User: The target is an SH3b domain-containing protein from Lactiplantibacillus plantarum, possibly just one domain of it: MVNASSSGSTTNESGNYTFKTATNIRTAPSTSASIVGQYNAGDTVHYIGKVVADGYTWLKYVGASGATRYVAVVN

The starting design is an 87-residue minibinder: SDEDLDNIDVDKLGPAENADFVAKLLKKLKKGKISKKQRKILKKLAKNLKKQVKKILKNVDDPQPKKNLKENLKLAKKAEAALAASS

Co-folded model of the target and the binder:
């Protein structure tokens, strides 16, 4: 019997997300992390994970340079 | 609404929030419905948005985020021009 529980702050999940509002792009899943860009409403990103941290759900994706990026989303 | 616009902590905003507030306040300025306090906030937001964009553009790696930041710079410059014209 497999008794796996994957809950808490991080999940491995992929999908496409269309932003509802202008959203900062950060280097870590924190509101204190450096901002390295911005998506606007209507932009789409292909995320590869979700992180629950700092009071938000963060989508994790890989930018063009290969660096990991995070965006806070509203449900 | 106007309470949100009056209570902005201008030094704590990222470019997404800053650009959103700049757009809202610029609309009020163009309609002649901006308060004196909101005018001061708009001036600070526009200045800060320009600084933020210039700093972030040095490190942005994705085409769409780069285009969005260039749009933010254009918005900030438009707000500054409108403030100067309405002095």
């Amino acid at each position: 019997m497999v008794n796996a529980s994957s809950s808490g702050s991080t999940t491995n999940e992929s999908g496409n997300y269309t932003f509802k509002t202008a959203t900062n792009i950060r280097t870590a899943p924190s509101t204190s992390a450096s901002i390295v860009g911005q998506y606007n409403a209507g932009d789409t990103v292909h995320y590869i994970g979700k992180v629950v941290a700092d009071g938000y759900t963060w989508l994790k994706y890989v930018g063009a340079s290969g660096a990991t990026r995070y965006v806070a989303v509203v449900n | 609404s106007d309470e949100d616009l009056d209570n902005i902590d201008v030094d704590k905003l990222g470019p997404a929030e800053n650009a959103d507030f700049v757009a809202k306040l610029l609309k009020k300025l163009k309609k002649g419905k901006i308060s004196k306090k909101q005018r001061k906030i708009l001036k600070k937001l526009a200045k800060n948005l320009k600084k933020q964009v210039k700093k972030i553009l040095k490190n942005v790696d994705d085409p769409q985020p780069k285009k969005n930041l260039k749009e933010n710079l254009k918005l900030a410059k438009k707000a500054e021009a409108a403030l100067a014209a309405s002095s």

Where does it sit?

Reply: It covers target strand residues 23–25, 36–39, Asp43, Tyr61, Gly63 and Arg69, plus neighbouring loops, using its helices 2, 3 and 4 and the loop before helix 4. All structures and binding effects here are computed and would need experimental testing. Each variant is compared with the template, the best design so far.

User: Binder Asp20, in helix 2, has no steady target contact. What does Asp20 to Leu do?

Reply: It gives a far better predicted binder and becomes the template. Leu20 rests against target Ala22, although binder Ile56 loses contact with target Ile35. A nonpolar side chain probably suits alanine's methyl group better than a carboxylate does.

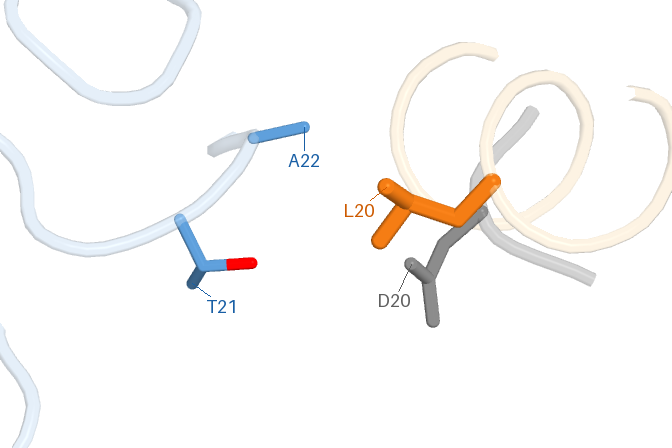
Asp20 to Leu near target Thr21 and Ala22, with the old side chain gray, the new one orange and target residues blue. Each close-up shows one of several predicted models, with close polar atoms joined by dashes; the text follows the consensus of the predictions, so the two can differ.

User: In the binder's loop, Asp62 lies against target Gly63 and hydrogen-bonds to the Ala64 backbone. What about Asp62 to Ile?

Reply: That is a far poorer predicted binder, with no reliable placement on the target. Isoleucine's side chain cannot make that hydrogen bond, which may explain it.

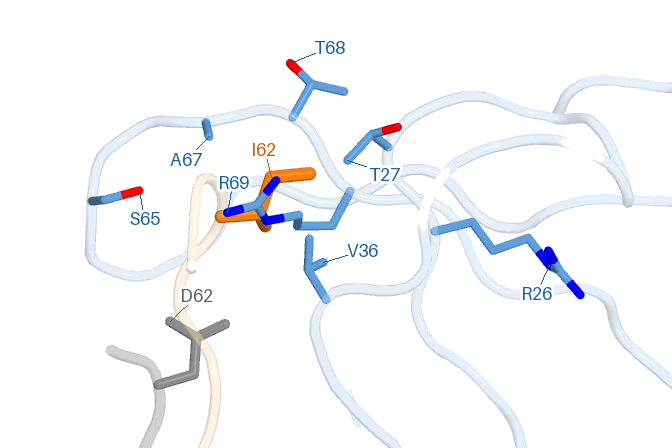
Asp62 to Ile, laid onto the template's pose, with target residues including Val36, Ser65 and Arg69.

User: Binder Glu17, in helix 2, hydrogen-bonds to target Asn24. How does Glu17 to Asn fare?

Reply: The variant is a poorer predicted binder. Asn17 makes no steady contact; though polar, it may be too short to reach.

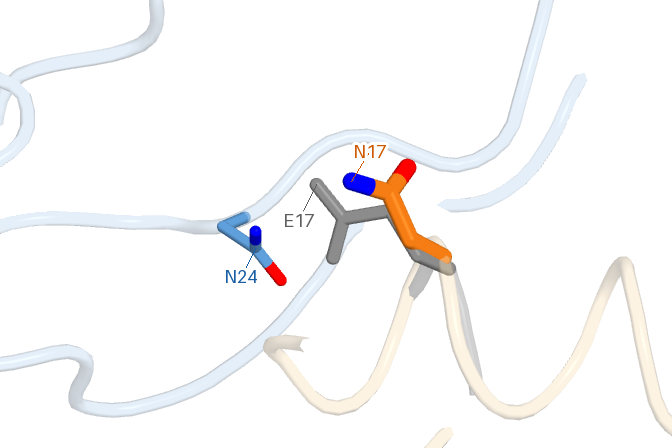
Glu17 to Asn, with target Asn24.

User: Binder Asn68, in helix 4, hydrogen-bonds to the target's Gln38 backbone, Asn40 and Asp43, and sits against Asn40. And Asn68 to Arg?

Reply: A far poorer predicted binder results, and its pose is uncertain. Arginine could in principle pair with Asp43, but probably cannot fit where the compact amide donates and accepts hydrogen bonds.

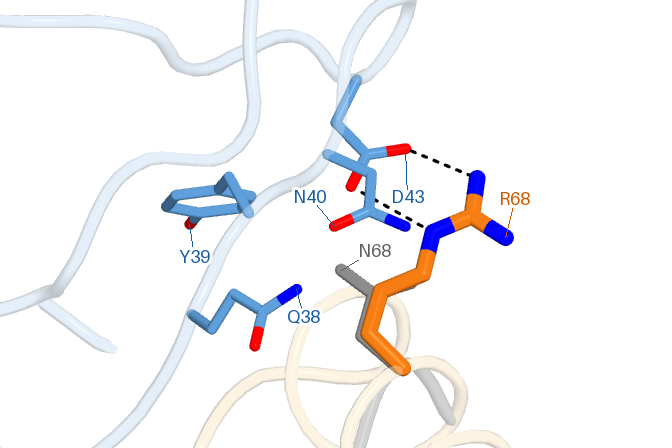
Asn68 to Arg, with target Gln38, Tyr39, Asn40 and Asp43.

User: A helical turn later, binder Asn72 hydrogen-bonds to target Gln38. What happens with Asn72 to Glu?

Reply: It is a far poorer predicted binder, lacking a dependable pose. Glutamate is longer, charged and unable to donate a hydrogen bond, any of which might upset the pairing.

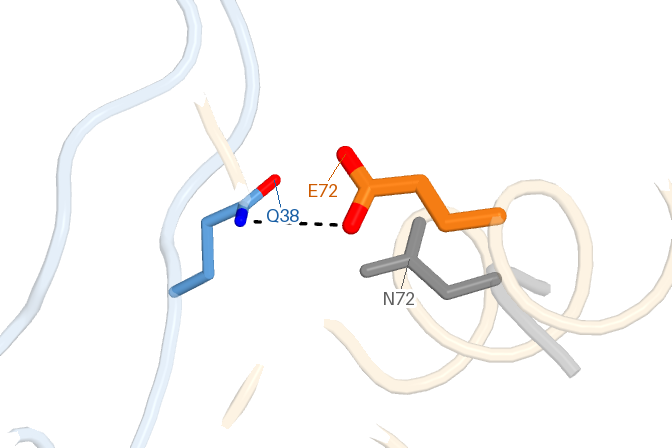
Asn72 to Glu, with target Gln38.

User: Back at binder Glu17, the partner of target Asn24, what about Glu17 to Leu?

Reply: Leucine makes it a poorer predicted binder. It finds no lasting contact, and neighbouring Ala16 stops nestling against target Asn24. A hydrocarbon presumably cannot replace the polar link.

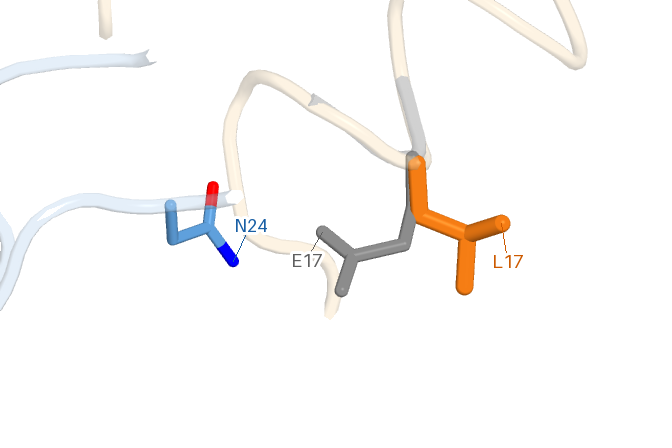
Glu17 to Leu, with target Asn24.

User: Binder Val60, in the loop, only grazes target Val36. What does Val60 to Phe give?

Reply: A far poorer predicted binder, which cannot be placed with confidence. Light contact need not mean spare room, and the ring may crowd the interface or distort the loop.

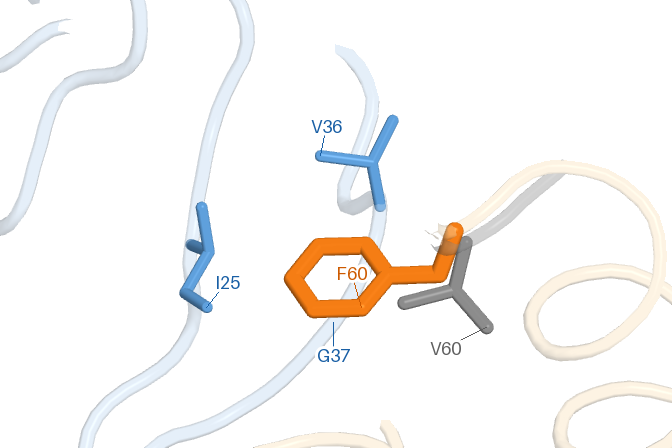
Val60 to Phe, with target Ile25, Val36 and Gly37.

User: Binder Pro65, in helix 4, rests on target Ile25 and Tyr39. How about Pro65 to Ala?

Reply: This one is a poorer predicted binder. Ala65 just brushes target Ile25, Gly37 and Gln38. Binder Asp62 gives up target Gly63 and Ala64 and hydrogen-bonds to Tyr39 instead, suggesting that proline both covers a hydrophobic patch and positions the preceding loop.

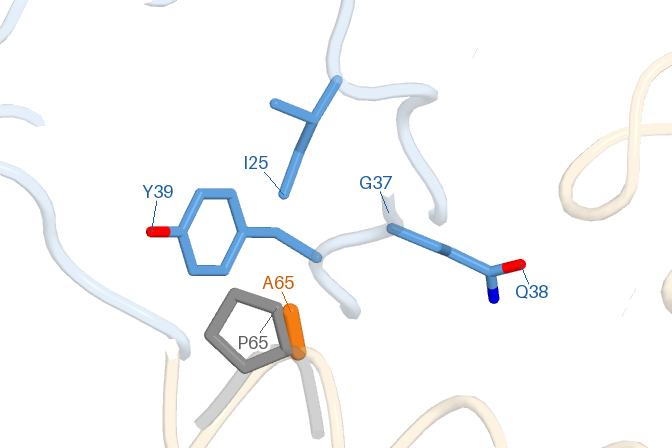
Pro65 to Ala, with target Ile25, Gly37, Gln38 and Tyr39.

User: What if binder Glu17, with its hydrogen bond to target Asn24, goes to Val?

Reply: The result is a far poorer predicted binder. Val17 has no steady contact, and binder Ala16 again loses its fit against Asn24. All the replacements drop the hydrogen bond; valine's poor suitability for helices may add to the cost.

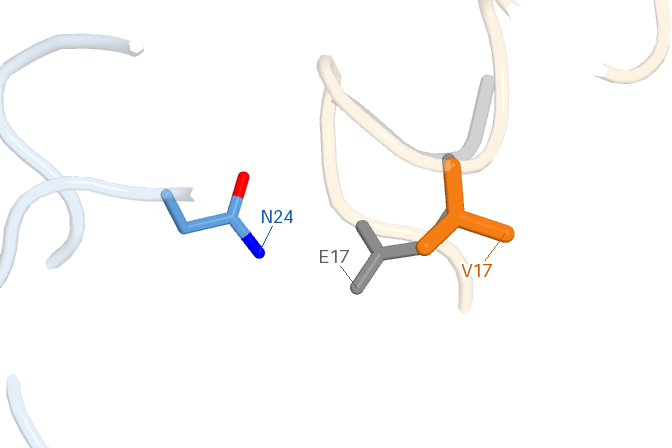
Glu17 to Val, with target Asn24.

User: And Asp62 to Ser, where the binder meets target Gly63 and the Ala64 backbone?

Reply: Serine yields a far poorer predicted binder. It only skims target Ala64, without the hydrogen bond. Together with the isoleucine result, this suggests a need for aspartate's particular reach and carboxylate.

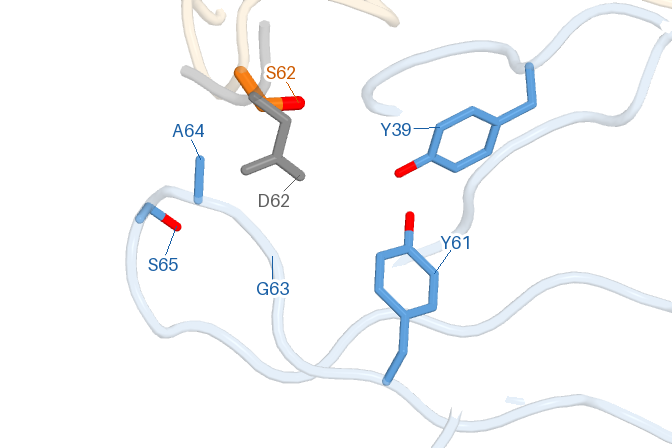
Asp62 to Ser, with target Tyr39, Tyr61, Gly63, Ala64 and Ser65.

User: Binder Ala19, in helix 2, has no consistent target contact. What does Ala19 to Ser do?

Reply: It makes a better predicted binder and joins Leu20 in the template. Ser19 hydrogen-bonds to target Gln38, so the hydroxyl seems to supply a polar partner with little extra bulk.

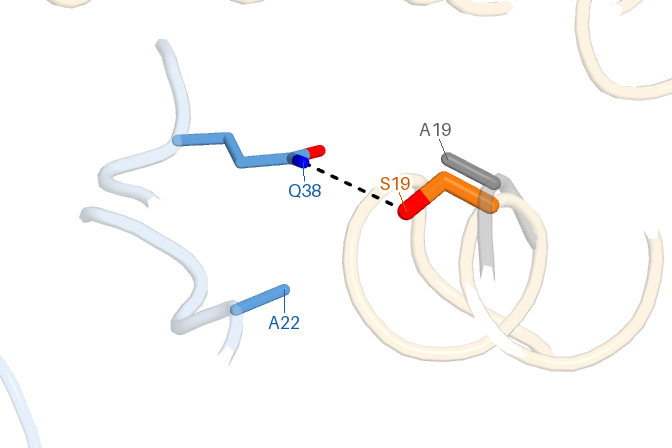
Ala19 to Ser, with target Ala22 and Gln38.

User: How does Pro65 to Thr fare, at the binder's contact with target Ile25 and Tyr39?

Reply: It is a poorer predicted binder. Thr65 keeps both contacts, but binder Ser19 loses its bond to target Gln38, and Asp62 lets go of target Gly63 and Ala64. Alanine disturbs Asp62 too, which points to proline's rigidity mattering beyond its own contacts.

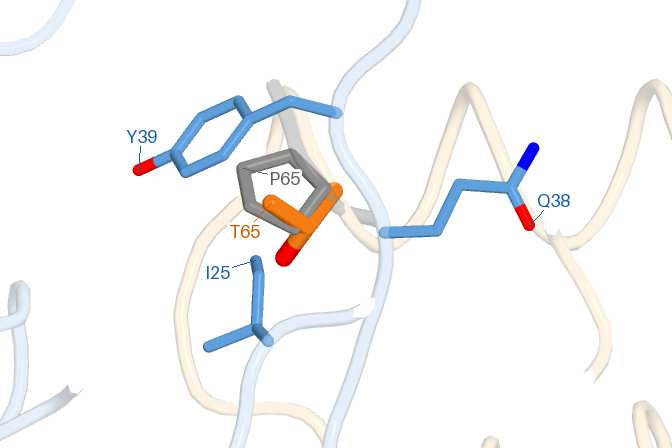
Pro65 to Thr, with target Ile25, Gln38 and Tyr39.

User: What about Asn72 to His, where the binder hydrogen-bonds to target Gln38?

Reply: Histidine gives a far poorer predicted binder with no trustworthy pose. Its ring can hydrogen-bond but, like glutamate, is larger than asparagine, so size and geometry probably matter.

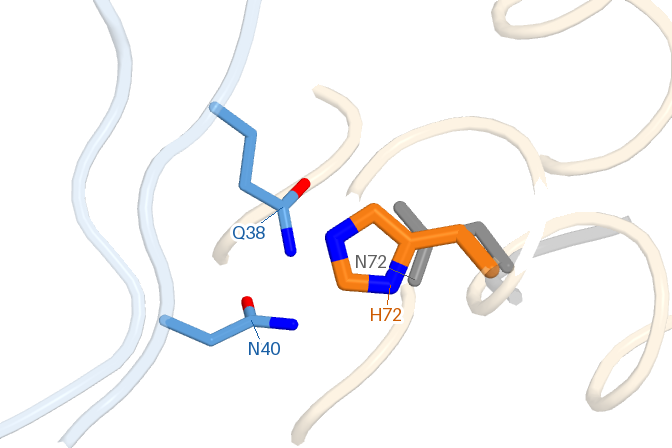
Asn72 to His, laid onto the template's pose, with target Gln38 and Asn40.

User: Binder Pro15, in helix 2, leans on target Ile35. And Pro15 to Val?

Reply: That is a better predicted binder, and the template takes Val15 alongside Ser19 and Leu20. Val15 lies against target Gln38, and its backbone hydrogen-bonds to target Asn24. Replacing proline frees a backbone NH and relaxes a constraint, either of which may permit that bond.

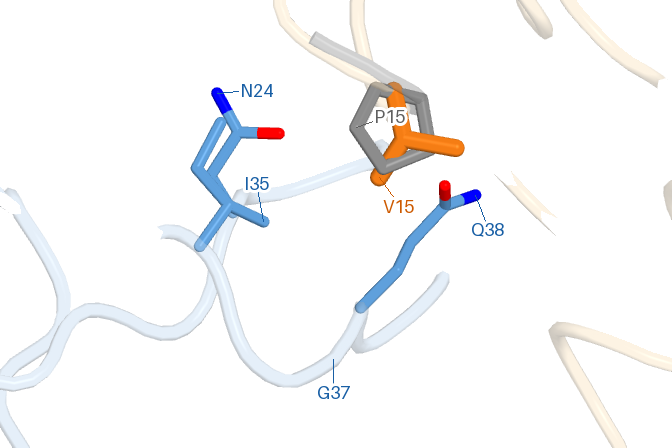
Pro15 to Val, with target Asn24, Ile35, Gly37 and Gln38.

User: Binder Asn68 links the target's Gln38 backbone, Asn40 and Asp43. What happens with Asn68 to Leu?

Reply: The variant is a far poorer predicted binder, with no convincing placement. Leucine is similar in shape but nonpolar. With arginine's result, this implies the site needs both compactness and hydrogen bonding.

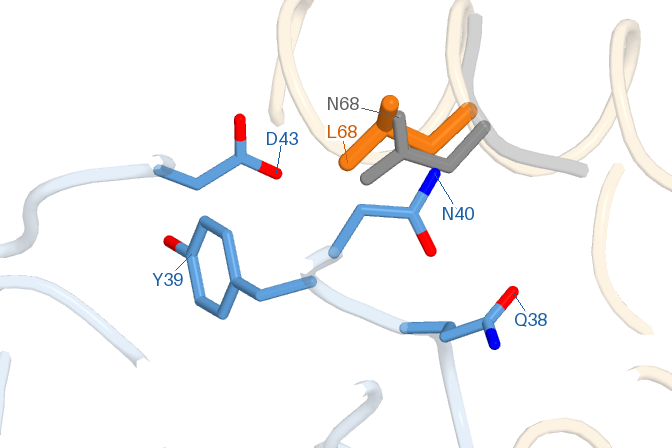
Asn68 to Leu, with target Gln38, Tyr39, Asn40 and Asp43.

User: Binder Ala16, in helix 2, tucks against target Ala22, Thr23, Asn24 and Gln38, with backbone hydrogen bonds to the last two. What about Ala16 to Thr?

Reply: It produces a far poorer predicted binder. Thr16 touches the same residues and adds a side-chain hydrogen bond to Asn24, but loses the backbone bond to Gln38. Binder Val15, Ser19 and Leu20 also lose their respective links to target Asn24, Gln38 and Ala22. The extra bulk likely nudges the helix away.

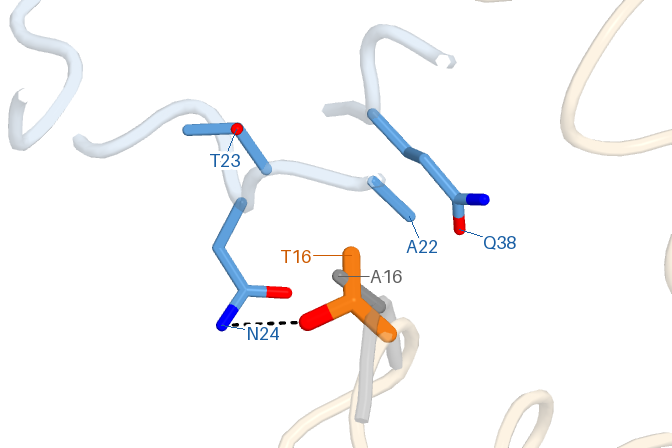
Ala16 to Thr, with target Ala22, Thr23, Asn24 and Gln38.

User: Binder Val60 lightly touches target Val36. How does Val60 to Leu do?

Reply: It is a poorer predicted binder. Leu60 brushes target Val36 and Gly37, while binder Leu69 gains contact with target Gly37 and Gln38. These contacts do not explain the decline, though leucine and phenylalanine together hint that larger residues fit badly.

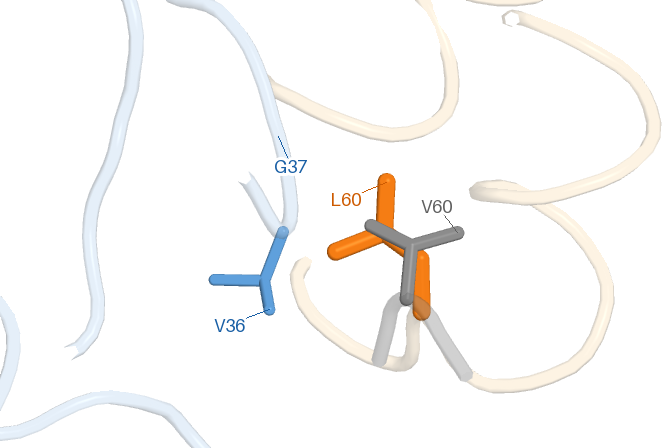
Val60 to Leu, with target Val36 and Gly37.

User: Which design is best overall?

Reply: The template carrying Pro15 to Val, Ala19 to Ser and Asp20 to Leu is a far better predicted binder than the start, with a confidently modelled interface: SDEDLDNIDVDKLGVAENSLFVAKLLKKLKKGKISKKQRKILKKLAKNLKKQVKKILKNVDDPQPKKNLKENLKLAKKAEAALAASS

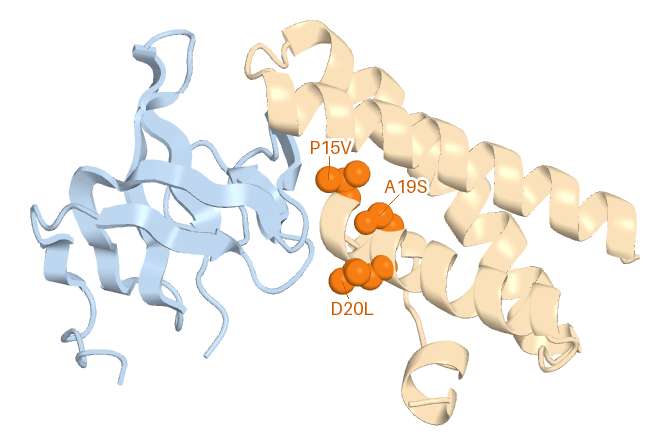
The final complex, with the target pale blue, the binder pale orange and side chains that differ from the start as orange spheres.

User: What does this target want from a binder?

Reply: The predictions favor a close fit of helix 2 against target Ala22, Asn24 and Gln38. That means valine over proline at binder position 15, a tiny alanine at 16, a long polar glutamate at 17, a small hydroxyl at 19 and a hydrophobic leucine at 20.

Further along, they favor keeping binder Asp62 for the target's Ala64 backbone, rigid Pro65 over target Ile25 and Tyr39, and the compact amides of Asn68 and Asn72 for the polar patch of target Gln38, Asn40 and Asp43. Binder Ile56, Asp61 and Gln64 also make contact, but no variant tests them.

They argue against extra bulk at binder positions 16, 60, 68 and 72, and against nonpolar replacements at 17, 62 and 68. The predicted gains come from the rim of the interface on helix 2, with the established hydrogen bonds left intact.